The target is an Ig-like domain-containing protein, possibly a single domain of it: MAKTAKQRKRSMAGFVGANGGTPLAPENSAAPEVTGTAQVGEELTASAGTWTGRPAPSLSYQWNRDGEPISGATANTYEPIEDDVGSPLTVTVTAANWSGTAAETSDPTANVAAAA

The starting binder is a nanobody, numbered sequentially along its chain: EVQLVESGGGLVQPGGSLRLSCAASGRIFNIPLMGWYRQAPGKGRELVAGIVASNGETGYADSVKGRFTISRDNAKNTLYLQMNSLRPEDTAVYYCAFTAEVFSGGILGLATYWGQGTLVTVSS

The predicted pose of the binder on its target:
């Protein structure tokens, strides 16, 4: 029945996201990435990836242990804990504006190593 | 399982007002986007208004700006659409939609839940 249809994307130069064009649902063009050492006590950092959308989307984060959401791990950083040892970690970034939402998950880290 | 139930539709004269409600029940973790859509007879479903959970940003289709207001009550998991200065072209079935985060098969993704709709008829 009703379908969400993608609007034609417009090539944009500079800052034009709020200039009154047709609303565009968020889309990912480069996935989020995790950097840092996957080891207990070492801080990991998520890059958000690249997102299009009009208005510019709001981004939120969710860290996952072996694909399962880690309760409360919603900052753009995460410090692995003992429960993470032996599991790969990912981060999911969700982008939303008033006309749509999309999510993208990073490639996994190496399995988390125990504290040094 | 998430269920959405719309209410508040009815017959109203041009220039009148209605307030639509959408009550959500069931297990819901995170809902980044909520919105109202409508489908007039013989037409496709169109987005009317949306509200972003993270920052409260709202937006409206041009055809309803200045007349409709979307709002929510987080404590009751309820979404509202205040419709003022109604016109015959606003006649449609109105649907609420919640796009929620869903964990399935080792992947965190998104799913959109829809209500059954509430009919709004604007006619003299």
């Amino acid at each position: 029945m009703a379908k969400t249809a993608k609007q034609r994307k417009r090539s944009m130069a500079g800052f034009v996201g709020a200039n009154g064009g047709t609303p565009l649902a968020p889309e990912n063009s480069a996935a989020p990435e995790v950097t840092g050492t996957a080891q207990v006590g070492e801080e990991l950092t998520a890059s958000a990836g690249t997102w299009t959308g009009r208005p510019a989307p709001s981004l939120s984060y969710q860290w996952n242990r072996d694909g399962e959401p880690i309760s409360g791990a919603t900052a753009n950083t995460y410090e692995p804990i003992e429960d993470d040892v032996g599991s790969p970690l990912t981060v999911t970034v969700t982008a939303a504006n008033w006309s749509g939402t999309a999510a993208e998950t990073s490639d996994p880290t190496a399995n988390v190593a125990a504290a040094a | 399982e998430v269920q959405l139930v719309e209410s508040g539709g009815g017959l109203v004269q041009p220039g009148g007002s209605l307030r639509l409600s959408c009550a959500a029940s069931g297990r819901i973790f995170n809902i980044p986007l909520m919105g109202w859509y409508r489908q007039a007879p013989g037409k496709g479903r169109e987005l009317v208004a949306g509200i972003v959970a993270s920052n409260g940003e709202t937006g409206y289709a041009d055809s309803v700006k200045g007349r409709f207001t979307i709002s929510r009550d987080n404590a009751k998991n309820t979404l509202y659409l205040q419709m003022n200065s109604l016109r015959p072209e606003d006649t449609a079935v109105y649907y609420c939609a919640f796009t929620a985060e869903v964990f399935s098969g080792g992947i965190l993704g998104l799913a959109t839940y829809w209500g059954q709709g509430t009919l709004v008829t604007v006619s003299s």

All structures and effects on binding described here are computed estimates, and none has been tested by experiment.

In the starting nanobody, CDR1 Leu33 rests against target Trp98, Gly100 and Thr101, and CDR3 Leu108 against target Gln62 and Thr92. Does p.Leu33Phe/p.Leu108Ile do anything to binding at all? Yes, it is predicted to weaken it greatly. The mutant has no reliably modelled position on the target. A bulky ring or a branch near the backbone may fit poorly where leucine sat, but the two effects cannot be separated here.

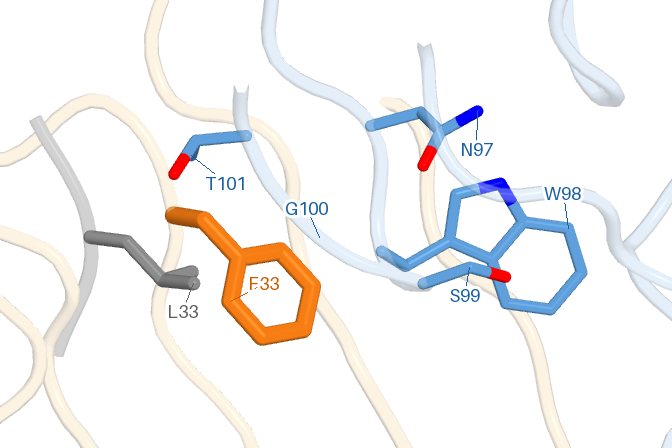
The p.Leu33Phe site beside target Trp98, Gly100 and Thr101, with the old side chain gray, the new one orange and target residues blue. The close-ups each come from a single predicted structure, whose polar contacts are dashed; the discussion ignores those that don't recur across predictions.

Would p.Gly50Asp/p.Leu108Arg be a step backward, given that CDR2 Gly50 grazes target Trp98 and binder Leu108 lies on target Gln62 and Thr92? Yes, predicted binding worsens sharply, and no dependable complex emerges. Both mutations put charge where there was none, which may be costly if binding shields it from water.

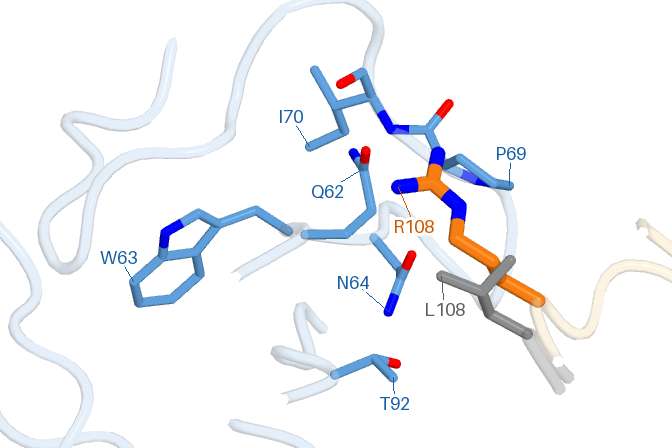
The p.Leu108Arg site near target Gln62, Asn64 and Thr92, with the mutant laid onto the earlier design's pose.

CDR3 Phe103 covers the target's Gly67, Glu68 and Pro69 loop, while CDR3 Leu110 spans target Thr101, Ala102 and Ala103. Could p.Phe103Tyr/p.Leu110Val weaken the interaction? Yes, the prediction is that it does. Tyr103 keeps the loop contacts and adds a hydrogen bond to the backbone of target Gly67, but the shorter Val110 reaches only target Thr101. The lost nonpolar contact plausibly outweighs the new bond.

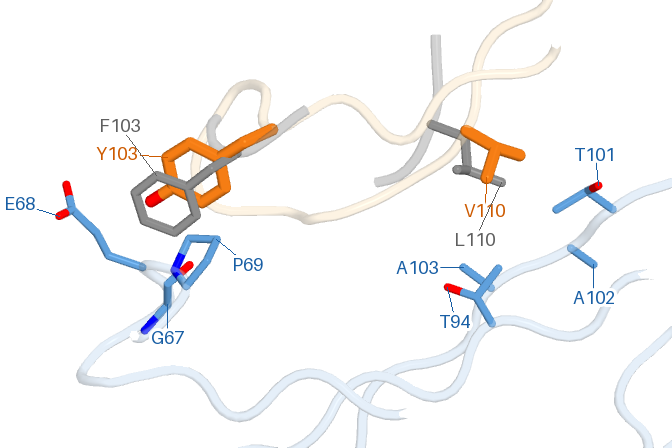
The p.Phe103Tyr/p.Leu110Val sites with target Gly67 to Pro69 and Thr101 to Ala103.

Is complex formation favoured or disfavoured by p.Glu57Lys, at a CDR2 residue that brushes target Pro55, Asn97 and Trp98? It is predicted to be disfavoured. Lys57 makes no lasting contact with the target. Charge reversal may matter, though such faint original contacts explain little.

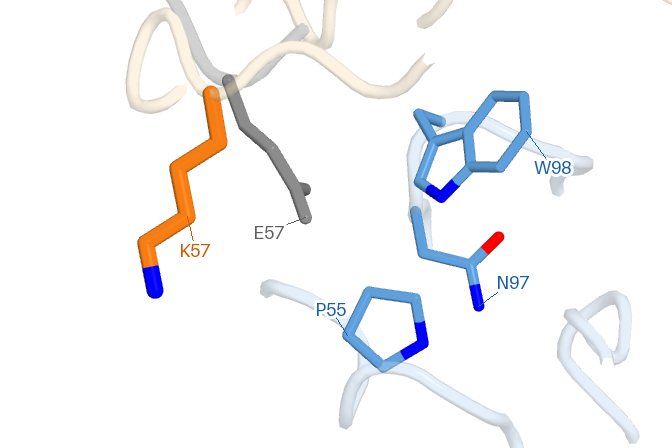
The p.Glu57Lys site beside target Pro55, Asn97 and Trp98.

In CDR2, Ser54 hydrogen-bonds to target Ser58, and Gly59 just reaches target Trp98. Does p.Ser54Gly/p.Gly59Glu have any effect on binding? Yes, modelled binding becomes much weaker, and the placement of the nanobody is uncertain. Gly54 has no hydroxyl to offer, while Glu59 may crowd the target's tryptophan; either could contribute.

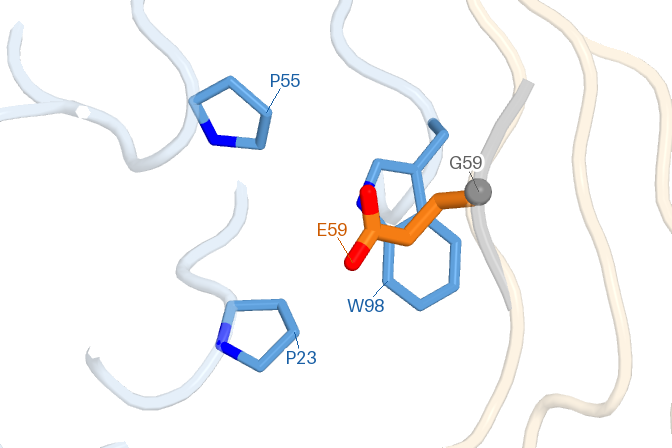
The p.Gly59Glu site near target Pro23, Pro55 and Trp98, with the mutant laid onto the earlier design's pose.

Binder Leu33 sits on target Trp98, Gly100 and Thr101, and CDR3 Glu101 hydrogen-bonds to target Thr94. Would p.Leu33Asp/p.Glu101Arg set this binder back? Yes, by a long way in the prediction, which finds no trustworthy binding arrangement. Aspartate probably suits the largely nonpolar patch poorly, and arginine cannot stand in for glutamate as a hydrogen-bond acceptor.

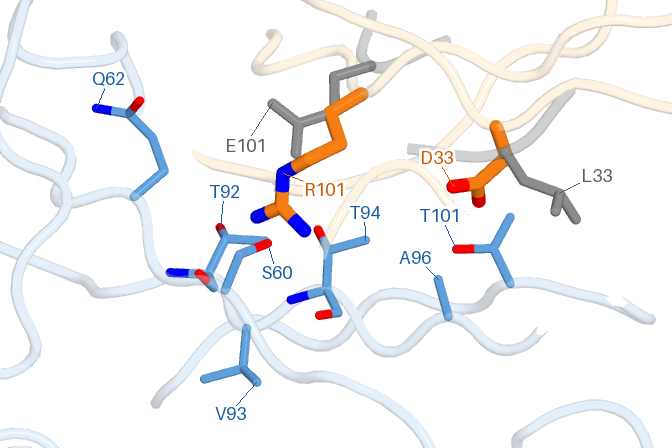
The p.Leu33Asp/p.Glu101Arg sites near target Thr94 and Thr101, with the mutant laid onto the earlier design's pose.

Binder Ser54 bonds to target Ser58; in CDR3, Ile107 skims target Gly67 and Ala111 has no stable contact. Could p.Ser54Phe/p.Ile107Arg/p.Ala111Arg weaken the interaction? Unlikely; it is predicted to strengthen it, and this mutant becomes the best design so far. Phe54 spreads over target Ser58, Leu59, Ser60, Thr94 and Ala96, and binder Asn55 takes over the hydrogen bond to target Ser58. Arg107 still only skims target Gly67, and Arg111 remains out of steady contact. The ring's packing, the new bond or the added positive charge could each help, so no single mutation earns the credit.

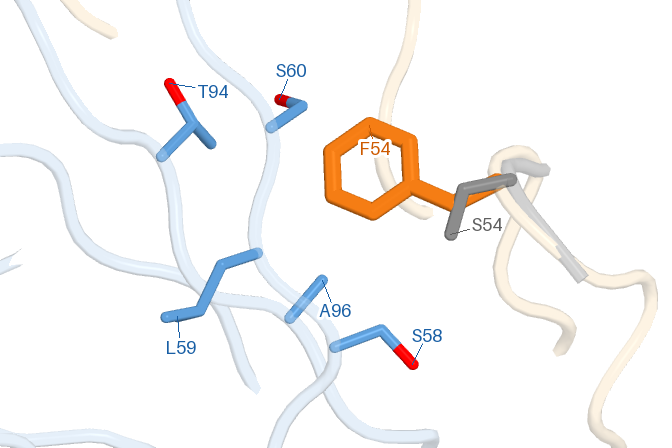
The p.Ser54Phe site with target Ser58, Leu59, Ser60, Thr94 and Ala96.

In this new background, CDR2 Val52 lies against target Ala96 and Asn97, binder Glu57 lightly meets target Pro55, Ser58 and Trp98, and binder Phe103 covers target Gly67 to Pro69. Is the complex favoured or disfavoured by p.Val52Ile/p.Glu57Gln/p.Phe103His? Strongly disfavoured, according to the model, which cannot place the mutant reliably. These substitutions look mild, but extra bulk at 52, a lost charge at 57 and a smaller, more polar ring at 103 may add up.

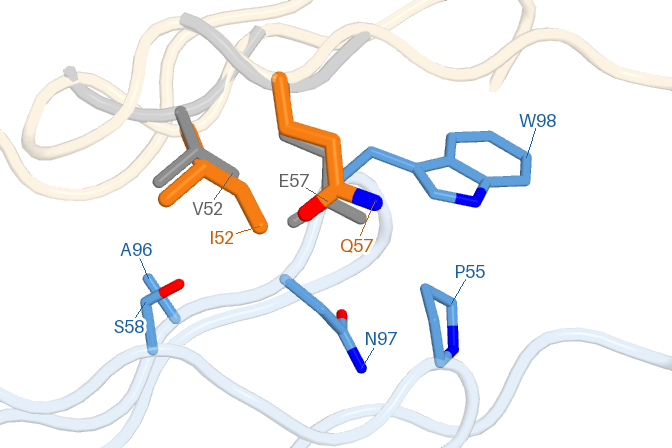
The p.Val52Ile/p.Glu57Gln sites near target Pro55, Ala96, Asn97 and Trp98, with the mutant laid onto the earlier design's pose.

CDR1 Phe29 makes only glancing contact with target Pro69. Does p.Phe29Ser do anything to binding at all? Not really, it is predicted to be about neutral, and the best design so far keeps Phe29. Ser29 has no persistent contact, which suggests that the ring contributes little to this interface.

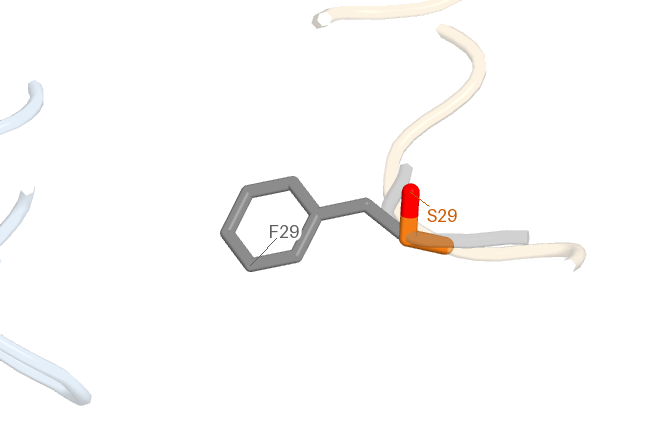
The p.Phe29Ser site, with the old binder laid onto the new pose and no target residue close enough to draw.

Binder Phe54 lies across target Ser58 to Ser60, Thr94 and Ala96, and binder Gly59 is at the edge of target Trp98. Would p.Phe54Val/p.Gly59Ser be a step backward? Yes, computed binding drops steeply, with no convincing complex. Valine offers less surface than phenylalanine, but this is also another poor result with Gly59 replaced. That position may need glycine's small size or backbone freedom.

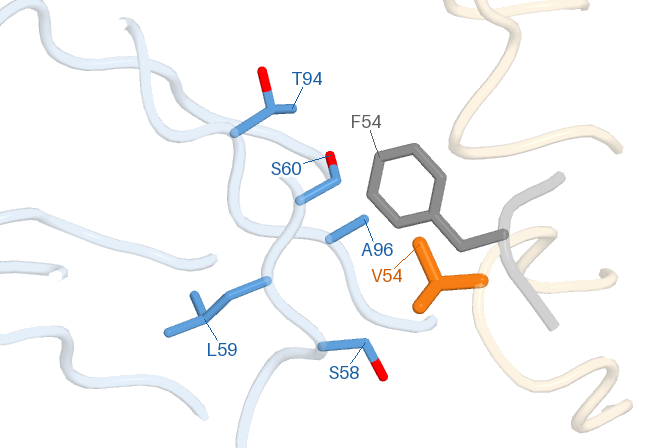
The p.Phe54Val site with target Ser58, Leu59, Ser60, Thr94 and Ala96.

Could p.Leu33Ser, which changes only the binder residue resting on target Trp98, Gly100 and Thr101, weaken the interaction? Yes, weaker binding is expected. Ser33 hydrogen-bonds to target Thr101, and binder Pro32 now touches that threonine too, but the position 33 contacts with target Trp98 and Gly100 disappear. Serine seems too short to fill the site, and its hydrogen bond does not make up the difference.

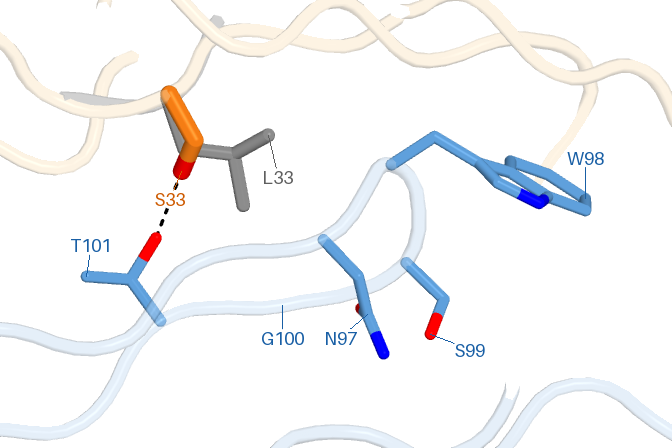
The p.Leu33Ser site beside target Asn97 to Thr101.

Within CDR2, Phe54 covers target Ser58 to Ser60, Thr94 and Ala96, Glu57 brushes target Pro55, Ser58 and Trp98, and Gly59 grazes that same tryptophan. Is complex formation favoured or disfavoured by p.Phe54Pro/p.Glu57Asp/p.Gly59Asp? The prediction says disfavoured. The nanobody shifts, both aspartates press on target Trp98, and Pro54 retains only target Ser58 to Ser60. Binder Asn30 gains a hydrogen bond to target Ser60, while binder Pro32 and Leu33 reach target Thr101 and Met12, respectively. However, Leu33 leaves target Gly100, and framework Leu47 loses target Trp98 and Ser99. The aspartates may be displacing a better nonpolar fit around the tryptophan.

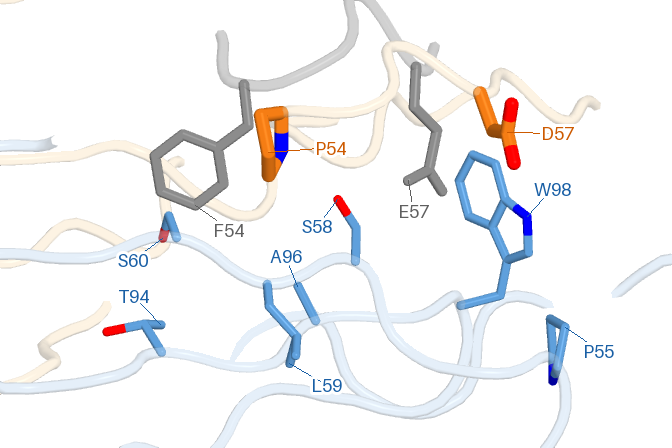
The p.Phe54Pro/p.Glu57Asp sites with target Ser58 to Ser60 and Trp98.

CDR1 Pro32 sits against target Thr94. Does p.Pro32Val make any difference to binding? Yes, it is predicted to strengthen it, and the mutation joins the best design so far. Val32 touches the same threonine, so a new partner does not explain the gain. Valine may fit the threonine's methyl group more snugly, or removing proline's backbone constraint may let the loop settle.

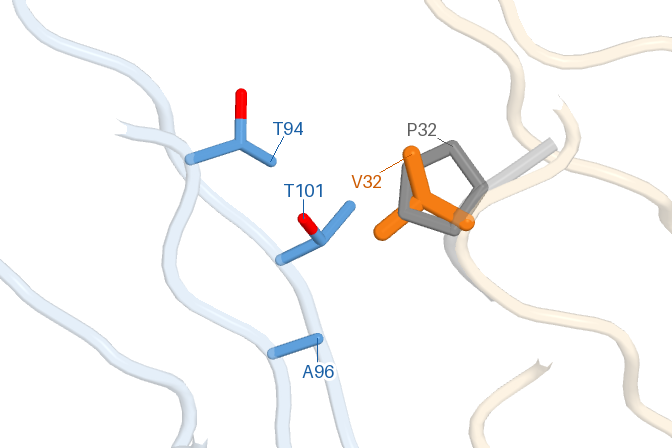
The p.Pro32Val site with target Thr94, Ala96 and Thr101.

Binder Glu57 lightly touches target Pro55, Ser58 and Trp98, CDR3 Gly106 skims target Gly67, and binder Leu108 lies on target Gln62 and Thr92. Would p.Glu57Arg/p.Gly106Phe/p.Leu108Asp be a step backward? Yes, a large one in predicted binding. The nanobody moves, and neither Arg57 nor Phe106 holds a contact. Asp108 ends up on target Ala103, close to target Glu104, where the like charges probably repel. Binder Phe103 trades target Glu68 for Gln62, and binder Val32 picks up target Thr101, evidently without offsetting the losses.

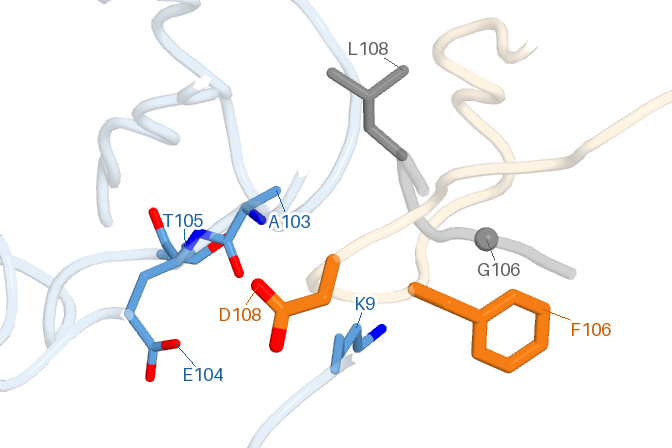
The p.Gly106Phe/p.Leu108Asp sites with target Lys9, Ala103, Glu104 and Thr105, the old binder laid onto the new pose.

In the best design so far, Leu33 meets target Trp98, Gly100 and Thr101, Phe54 now rests only on target Ser58, and CDR3 Thr99 touches target Thr101. Could p.Leu33Gln/p.Phe54Ile/p.Thr99Lys weaken the interaction? Unlikely; predicted binding stays similar, and the mutant is not carried forward. Gln33 keeps target Thr101 and hydrogen-bonds to the backbone of target Asn97 and Trp98. Ile54 and Lys99 retain their predecessors' partners, and binder Val32 adds target Thr101. Glutamine may be long enough to replace lost packing with backbone bonds, although its companions could mask a cost.

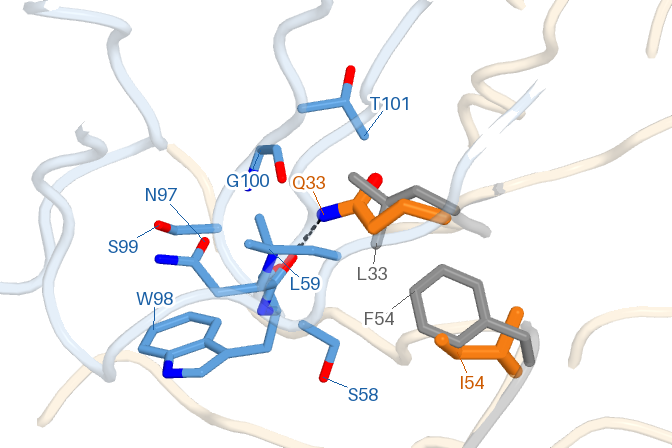
The p.Leu33Gln/p.Phe54Ile sites with target Ser58, Leu59 and Asn97 to Thr101.

Binder Gly59 and Gly106 just reach target Trp98 and Gly67, respectively, while binder Leu110 spans target Thr101 to Ala103. Is the complex favoured or disfavoured by p.Gly59Asn/p.Gly106Asp/p.Leu110Ser? Heavily disfavoured in the calculation, which leaves the binding arrangement unresolved. Replacing two glycines may strain the loops, and serine would give up much of leucine's nonpolar surface.

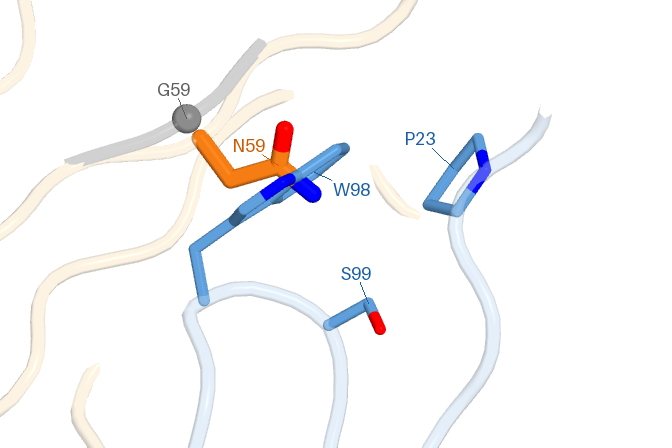
The p.Gly59Asn site near target Pro23, Trp98 and Ser99, with the mutant laid onto the earlier design's pose.

Binder Val52 contacts target Ala96 and Asn97, binder Glu101 bonds to target Thr94, and binder Leu108 contacts target Gln62 and Thr92. Does p.Val52Gln/p.Glu101Asn/p.Leu108His do anything to binding? Yes, it is expected to weaken it severely, and no credible complex is found. Two nonpolar contacts turn polar, and the shorter asparagine may not reach the target's threonine, but their shares of the loss are unknown.

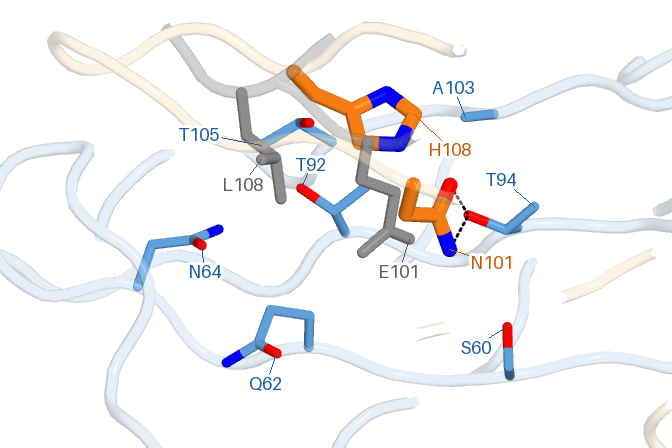
The p.Glu101Asn/p.Leu108His sites with target Gln62, Thr92 and Thr94.

Would p.Leu108Ile alone, at the binder's contact with target Gln62 and Thr92, be a step backward? Yes, modelled binding worsens. Ile108 has the same partners, so their identity does not account for the result. The two side chains are isomers, which points to shape: branching next to the backbone may spoil the fit or the loop conformation.

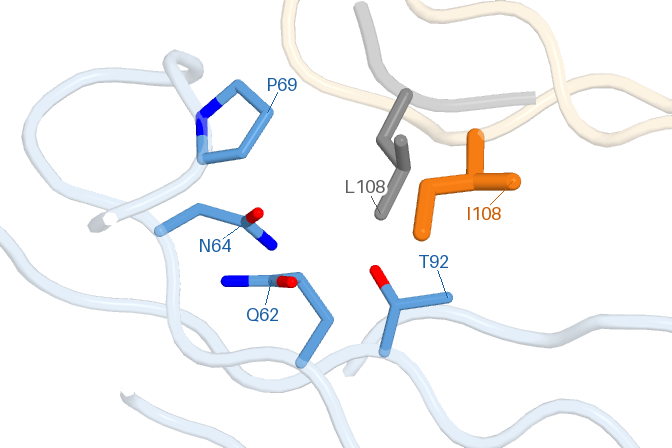
The p.Leu108Ile site with target Gln62, Asn64, Pro69 and Thr92.

Binder Phe29 now has no steady contact, and binder Phe54 touches only target Ser58. Could p.Phe29Ser/p.Phe54Ser weaken the interaction? Unlikely; the model indicates stronger binding, and both mutations are kept. Neither serine holds a contact with the target, so the contacts do not explain the improvement. Shedding two little-used rings may let the loops sit more comfortably. Since p.Phe29Ser was about neutral earlier, position 54 may matter more, but the background has changed in between.

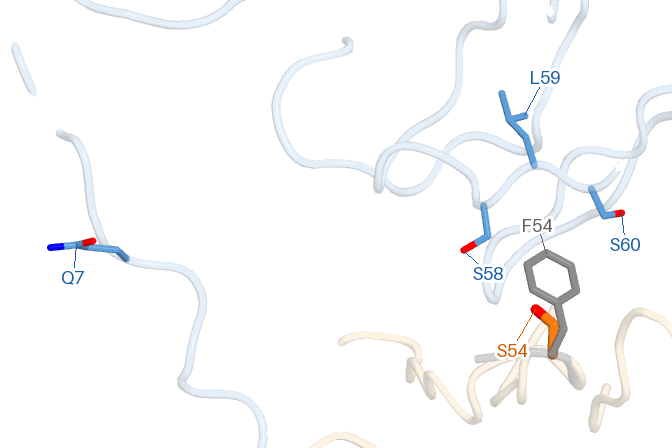
The p.Phe54Ser site near target Gln7, Ser58, Leu59 and Ser60.

This last mutant is the best design overall, and it is predicted to bind far better than the starting nanobody. It carries p.Phe29Ser/p.Pro32Val/p.Ile107Arg/p.Ala111Arg, with position 54 back to its original serine, and its interface is modelled with confidence.

Its sequence is: EVQLVESGGGLVQPGGSLRLSCAASGRISNIVLMGWYRQAPGKGRELVAGIVASNGETGYADSVKGRFTISRDNAKNTLYLQMNSLRPEDTAVYYCAFTAEVFSGGRLGLRTYWGQGTLVTVSS

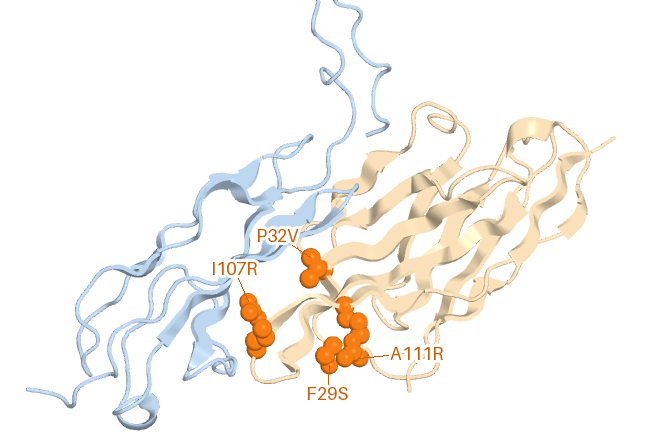
The whole final complex, with the target pale blue, the binder pale orange and side chains that differ from the start as orange spheres.

For this target, the predictions favour mostly nonpolar side chains fitted closely to its strands and adjoining loops. Binder Leu33 and Leu47 meet the target's Trp98 loop, Val52 lies on target Ala96 and Asn97, and Phe103 covers target Gly67 to Pro69. Binder Leu108 suits target Gln62 and Thr92 better than even isoleucine, and Leu110 has the length to span target Thr101 to Ala103. Valine is preferred to proline at binder position 32, over target Thr94 and Thr101, and binder Thr99 also rests on target Thr101. Hydrogen bonds from binder Glu101 to target Thr94 and from binder Asn55 to target Ser58 complete the interface.

On the binder, positions 29 and 54 need no aromatic ring, and arginine is accommodated at the peripheral positions 107 and 111. The predictions favour keeping Glu57 and Gly59, since every mutant that alters either fares worse, though only p.Glu57Lys is tested alone. They argue against shortening the contacting leucines, putting charge at 33 or 108, and giving up broad packing for a lone hydrogen bond.